# Designing a minibinder against a putative gentisate 1,2-dioxygenase

The starting design is a 66-residue minibinder that lays a strand alongside a strand of its target, a putative bacterial gentisate 1,2-dioxygenase with an RmlC-type cupin domain.

Target sequence: MSLFDASFAEEHQEDQQPITRRDGDSSWRFGANMLPVDYEPTRMSSPIFNYPYERSREALEHLKLQGEVDPCHGFKMRYINPIDGGWAMPTISPCLQLLPKGMKTNPYRSTDATVFVVTEGTGRTTIAGNTYEWGPRDIFVVPSWKSVVHEAGTDAVMFSYSDRVCQEKLGLWREDRGNALPL

Starting design: GRVRIIYNPDDGFVMVSFDGDDDDDIHEAVEELIKLAEELKDDGGDDDSVVILLAAAVSVLFLLSS

The two are predicted to dock like this:
Amino acid sequence: MSLFDASFAEEHQEDQQPITRRDGDSSWRFGANMLPVDYEPTRMSSPIFNYPYERSREALEHLKLQGEVDPCHGFKMRYINPIDGGWAMPTISPCLQLLPKGMKTNPYRSTDATVFVVTEGTGRTTIAGNTYEWGPRDIFVVPSWKSVVHEAGTDAVMFSYSDRVCQEKLGLWREDRGNALPL
Amino acid sequence: GRVRIIYNPDDGFVMVSFDGDDDDDIHEAVEELIKLAEELKDDGGDDDSVVILLAAAVSVLFLLSS
């Protein structure tokens, strides 16, 4: 599995033999926005096991062409469970975002500590007055409730994940969107 | 390859940077992050910082190993 592809394992399918031995198993086709007519969800997890990076990356470009930039996030999309439109996993909230070259985000913080993986480009992130420069393959963690500003040196893409979905289910998730900082 | 780890206890920020794609770099990063977390715990450090360091180690192992 390449670093830039996102894959999610279904935890409740520990016995793979019944699924793989049946001719009617079409789980590998769920990514076409179609389900078997008789499909009934048997798990909370997404039936899609792999979200190819190239398709996710194209979705960000499409969003950029048609959408308004989010001043805190750039163009940010979440990976979904196509059955209910929720997060791709019951316990993990994965996202992919594009920061256009030269963008400096408004300050942002949320209660979920977040892991970022830089998949494309270069930039820097400022936390508590400290600035950290990053590039492709770098991994960084923003702690809970720490306000961050990202600045893209080139067009930059970051994969991220956190336990946001868990905090939302418990009613504990909070965020704070700040205003643009003076130049 | 070289692995660089940044941990700032003042703001809790952690970053792992790689110069190469050698499997030894991945294992080195995981070992160093676990070592930092153990040292912080032994010194009576903040539990949130220990969890963040361990999360970074798991992320390095999961996202970069193949």

In the binder's second strand, V14 and V16 form backbone hydrogen bonds with target V141 and I139. Its first strand and the following loop meet the target around Y132, while its second helix rests against target V117, I139, V141, P143 and Y161.

All structures and binding effects described here, however plausible, are computed and have not been measured. Each step alters the parent sequence, meaning the best design so far, and is judged against it.

## Step 1: M15I

Problem: Binder M15, in the second strand, packs against target W134 and F140. Is M15I deleterious to predicted binding?

Solution: Yes, severely. The variant has no reliable modelled pose. Isoleucine is also hydrophobic, but it is shorter and branches near the backbone, so it may be unable to fit against these aromatic rings as flexible methionine does.

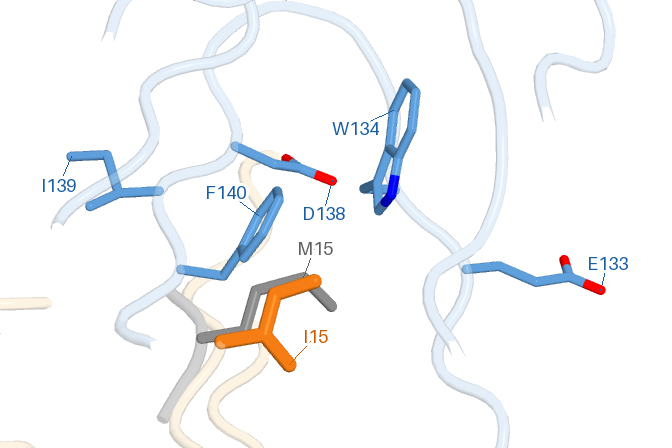
M15I near target W134 and F140, with the old side chain in gray, the new one in orange and target residues in blue. Dashes in these pictures mark polar contacts in a single prediction; the text follows the consensus of the predictions, so the two can differ.

## Step 2: D11I

Problem: Binder D11, in the loop between the first and second strands, touches target I127 and hydrogen-bonds to N130 and Y132. Does D11I compromise predicted binding relative to the parent sequence?

Solution: No, it roughly matches it. I11 gives up the hydrogen bonds and packs against target I127 and A128. Elsewhere, binder V14 gains side-chain contact with target V141, and binder F18 with R137. The added packing may offset the lost polar interactions. The parent sequence is kept.

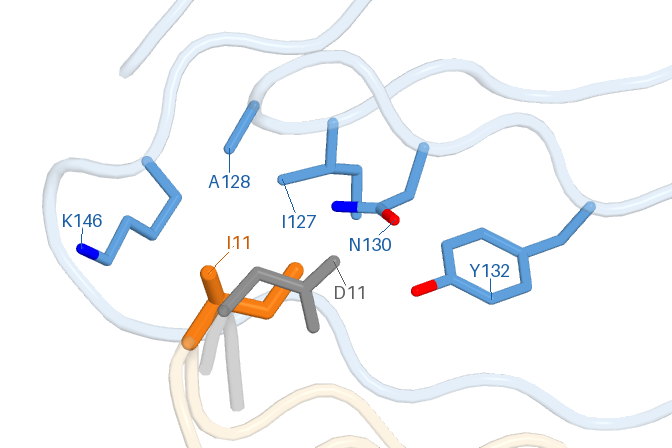
D11I beside target I127, A128, N130 and Y132.

## Step 3: V14D

Problem: Binder V14, in the second strand, pairs through its backbone with target V141. Would the V14D variant be preferred over the parent sequence for engaging the target?

Solution: No, the parent sequence is predicted to bind far better, and the variant finds no convincing pose. Aspartate has the same backbone atoms, but it is a poor strand former and would bring a charge close to a hydrophobic surface. Either could upset the pairing.

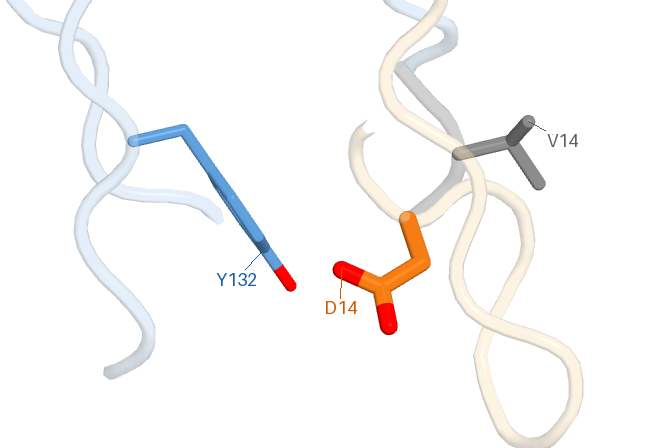
V14D, shown with target Y132.

## Step 4: D11L

Problem: Binder D11 still lies against target I127, with hydrogen bonds to N130 and Y132. What happens to binding if we go with D11L?

Solution: Very little, according to the prediction. L11 packs against target I127, A128 and N130, and binder V14 again picks up contact with V141. As with isoleucine, nonpolar contact seems an even trade for the hydrogen bonds. D11 stays.

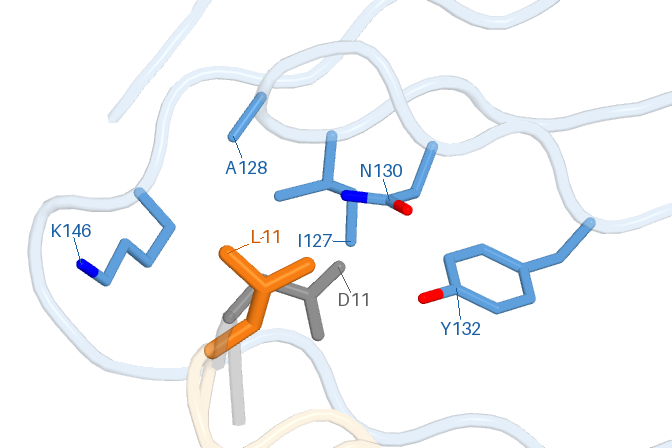
D11L among target I127, A128, N130 and Y132.

## Step 5: D21A

Problem: Binder D21, in the loop after the second strand, only grazes target R137. If the D21A variant were made, would it lose grip on the target?

Solution: No, its predicted grip stays about the same. A21 also just brushes R137, while contact with target I139 passes from binder L64 to L63. Any attraction between the aspartate and the arginine appears to contribute little. The substitution is not carried forward.

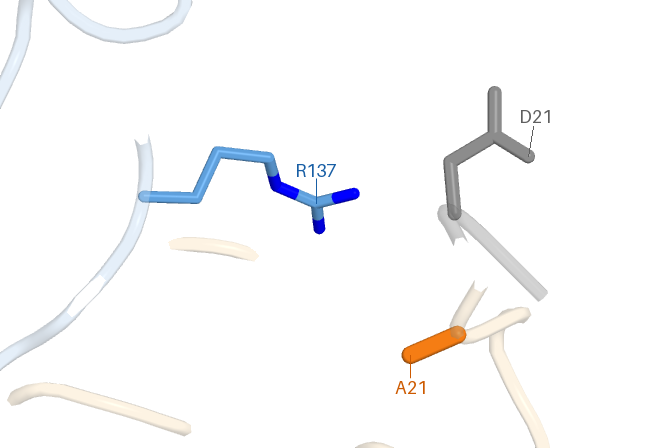
D21A next to target R137.

## Step 6: I6V

Problem: Binder I6, in the first strand, packs against target Y132. Is I6V deleterious to binding?

Solution: No, it is predicted to be neutral. V6 still reaches Y132, which suggests that the extra carbon of isoleucine is dispensable. The parent sequence keeps I6.

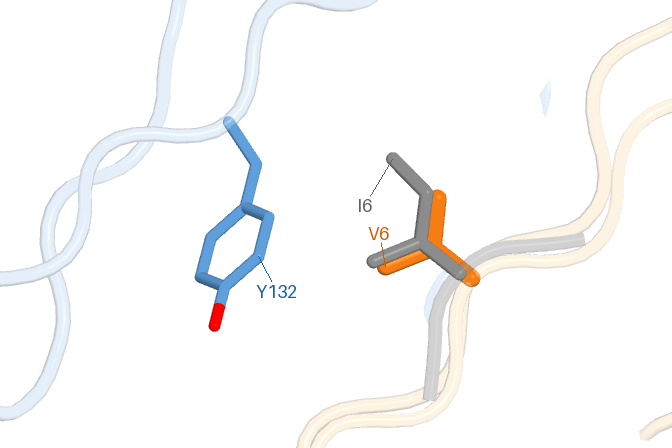
I6V against target Y132.

## Step 7: L64Y

Problem: Binder L64, near the end of the second helix, rests on target I139. Does L64Y compromise binding relative to the parent sequence?

Solution: No, it is a predicted improvement. Y64 keeps the I139 contact, adds packing against target L3 and R137, and hydrogen-bonds to the backbone of R137. Tyrosine probably suits this spot because its ring covers more surface and its hydroxyl can reach a polar partner. This variant becomes the parent sequence.

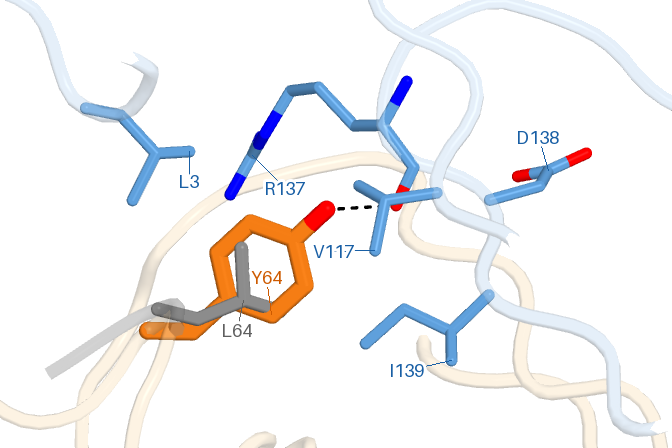
L64Y with target L3, V117, R137, D138 and I139.

## Step 8: D21W

Problem: Binder loop residue D21 makes only glancing contact with target R137. Would the D21W variant be preferred over the parent sequence?

Solution: No, the parent sequence is predicted to bind better. W21 forms a backbone hydrogen bond to R137, but binder G20 loses its own. Since alanine was tolerated, the likelier problem is the bulk of tryptophan, which may shift the loop without finding useful packing.

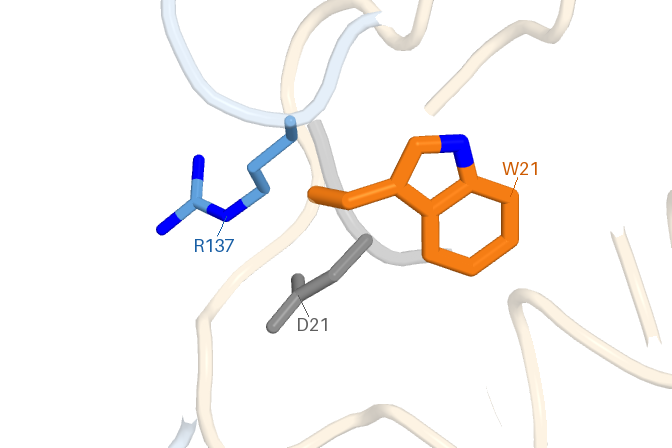
D21W next to target R137.

## Step 9: D11Q and F13R

Problem: Binder D11 touches target I127 and hydrogen-bonds to N130 and Y132. Nearby, in the second strand, binder F13 packs against I127, Y132 and F140. What happens to binding if we go with both D11Q and F13R?

Solution: Predicted binding gets much weaker, and no dependable pose emerges. F13R is the stronger suspect, because it puts a charge into a hydrophobic patch and position 11 has tolerated other residues. Neither substitution is tested alone, however, so that remains an inference.

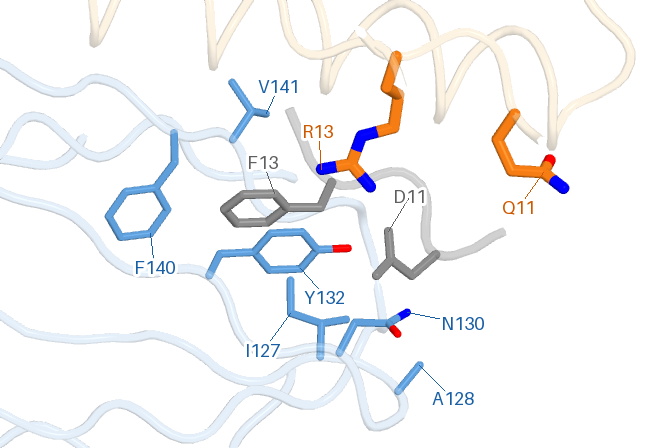
D11Q and F13R laid onto the earlier design's pose, near target I127, N130, Y132 and F140.

## Step 10: G20A

Problem: Binder G20, in the loop after the second strand, makes a backbone hydrogen bond to target R137. If the G20A variant were made, would it lose grip on the target?

Solution: No, its grip is expected to be much the same. A20 loses the hydrogen bond and hardly meets R137. That bond therefore seems dispensable, and its loss alone is unlikely to explain the D21W result. G20 is retained.

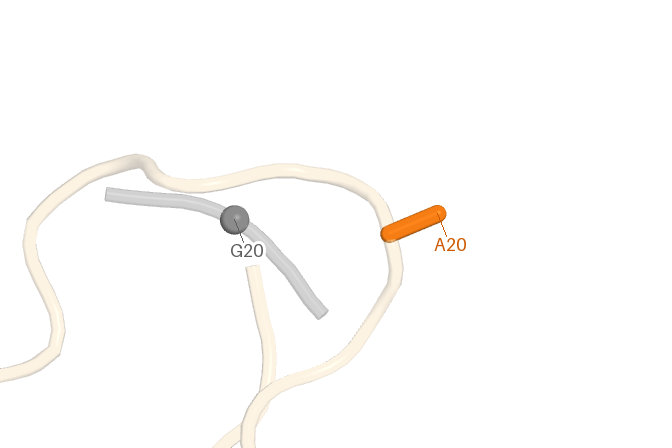
G20A with the old binder laid onto the new pose and no target residue close enough to be drawn.

## Step 11: F13L and G20I

Problem: Binder F13 sits against target I127, Y132 and F140, and the backbone of binder G20 bonds to R137. Is combining F13L with G20I deleterious to binding?

Solution: Yes, the predicted loss is large, with no trustworthy pose. Leucine may fill the patch less well than a flat aromatic ring, or branched isoleucine may strain a loop that accepted alanine. The effects cannot be separated, although this step and step 9 both point to F13.

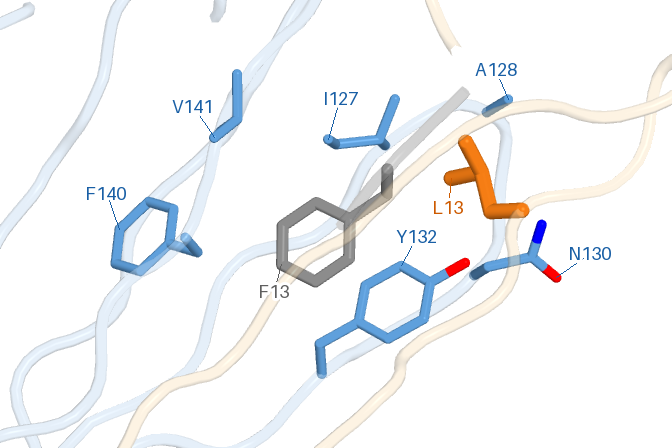
F13L laid onto the earlier design's pose, near target I127, Y132 and F140.

## Step 12: L63F

Problem: Binder L63, in the second helix, packs against target V117 and I139 in the parent sequence. Does L63F compromise binding?

Solution: No, predicted binding improves. F63 keeps V117, gives up I139 and reaches target L3, F159 and Y161, while its binder neighbor Y64 loses contact with L3. The larger ring probably fills this hydrophobic, partly aromatic surface more completely. L63F joins L64Y in the parent sequence.

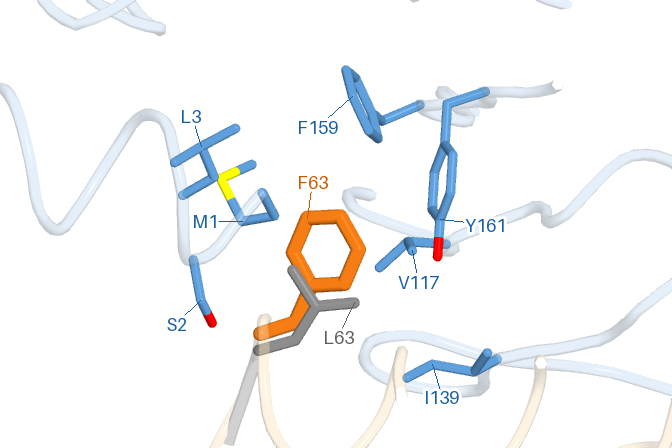
L63F with target L3, V117, I139, F159 and Y161.

## Step 13: L61R

Problem: Binder L61 is in the second helix and has no consistent contact with the target. Would the L61R variant be preferred over the parent sequence?

Solution: No, neither is predicted to bind better. R61 makes no lasting contact either, so the added charge presumably stays clear of the interface. L61 remains.

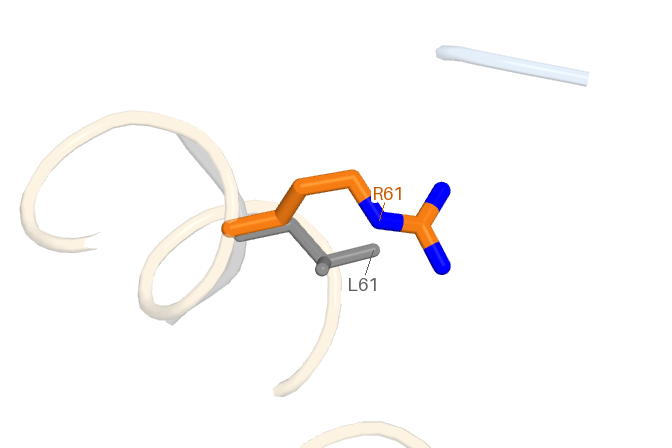
L61R, with no target residue near enough to be drawn.

## Step 14: I52N and A55M

Problem: In the binder's second helix, I52 packs against target V141 and P143, while A55 scarcely reaches target Y161. What happens to binding if we go with both I52N and A55M?

Solution: It is predicted to improve. N52 keeps V141 but loses P143, and M55 packs against Y161. Binder V14 and F18 gain packing on target V141 and R137, respectively, while binder M15 loses W134 and F63 loses Y161. Methionine plausibly bridges a gap that alanine left open, but neither substitution can be credited alone. Both enter the parent sequence.

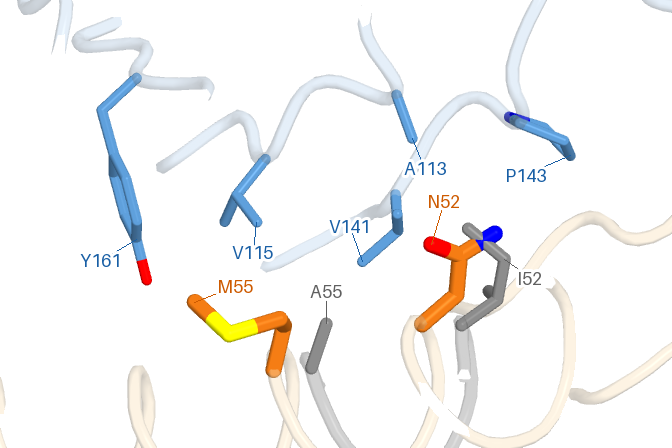
I52N and A55M with target A113, V115, V141, P143 and Y161.

## Step 15: D43N

Problem: Binder D43, in the first helix, makes no regular contact with the target. If the D43N variant were made, would it lose grip on the target?

Solution: No, its modelled grip is essentially unchanged. N43 also stays out of contact, which is probably why removing the charge matters so little. The substitution is not adopted.

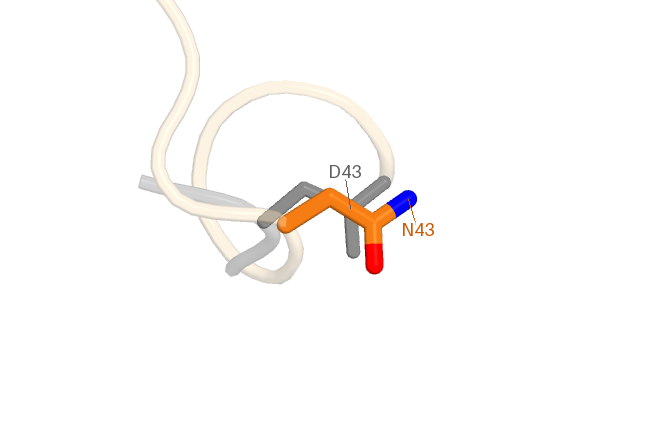
D43N, with no target residue in drawing range.

## The best design

The best design comes from step 14 and carries I52N, A55M, L63F and L64Y, all in the second helix. It is predicted to bind far better than the starting design, with a confidently modelled interface.

Final design: GRVRIIYNPDDGFVMVSFDGDDDDDIHEAVEELIKLAEELKDDGGDDDSVVNLLMAAVSVLFFYSS

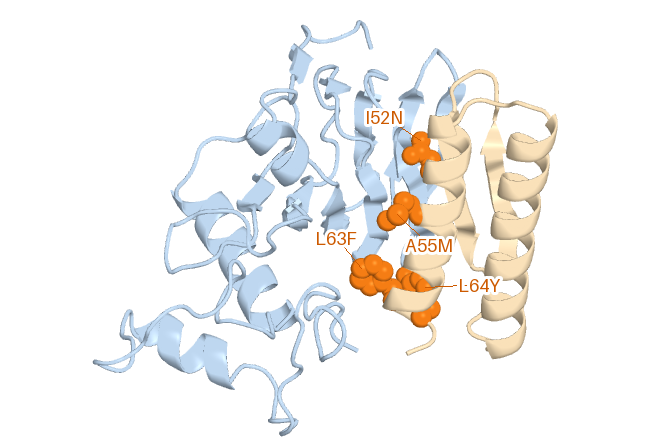
The whole final complex, with the target in pale blue, the binder in pale orange and side chains that differ from the start as orange spheres.

## What this target wants from a binder

The predictions favor a binder strand paired with target I139 and V141 through the backbones of V16 and V14, supported by hydrogen bonds from binder S17 and F18 to target D138. Along that strand they favor strand-forming valine at 14 and flexible methionine at 15, against target F140. Phenylalanine at 13, against target I127, Y132 and F140, also looks worth keeping, though it was only replaced alongside other substitutions.

On the second helix, the predictions favor large aromatic side chains: phenylalanine at 63 for target L3, V117 and F159, and tyrosine at 64 for I139 and the backbone of R137. Methionine at 55, against target Y161, is favored together with asparagine at 52. Binder S59 hydrogen-bonds to Y161 in both the starting and final designs, but its importance is untested.

The margins appear more forgiving. Binder position 11 accepts aspartate, isoleucine or leucine, position 6 accepts valine, 20 and 21 each accept alanine, and the substitutions tried at 43 and 61 make little difference. The predictions argue against aspartate at 14, isoleucine at 15, bulky tryptophan at 21, and the pairs D11Q with F13R and F13L with G20I.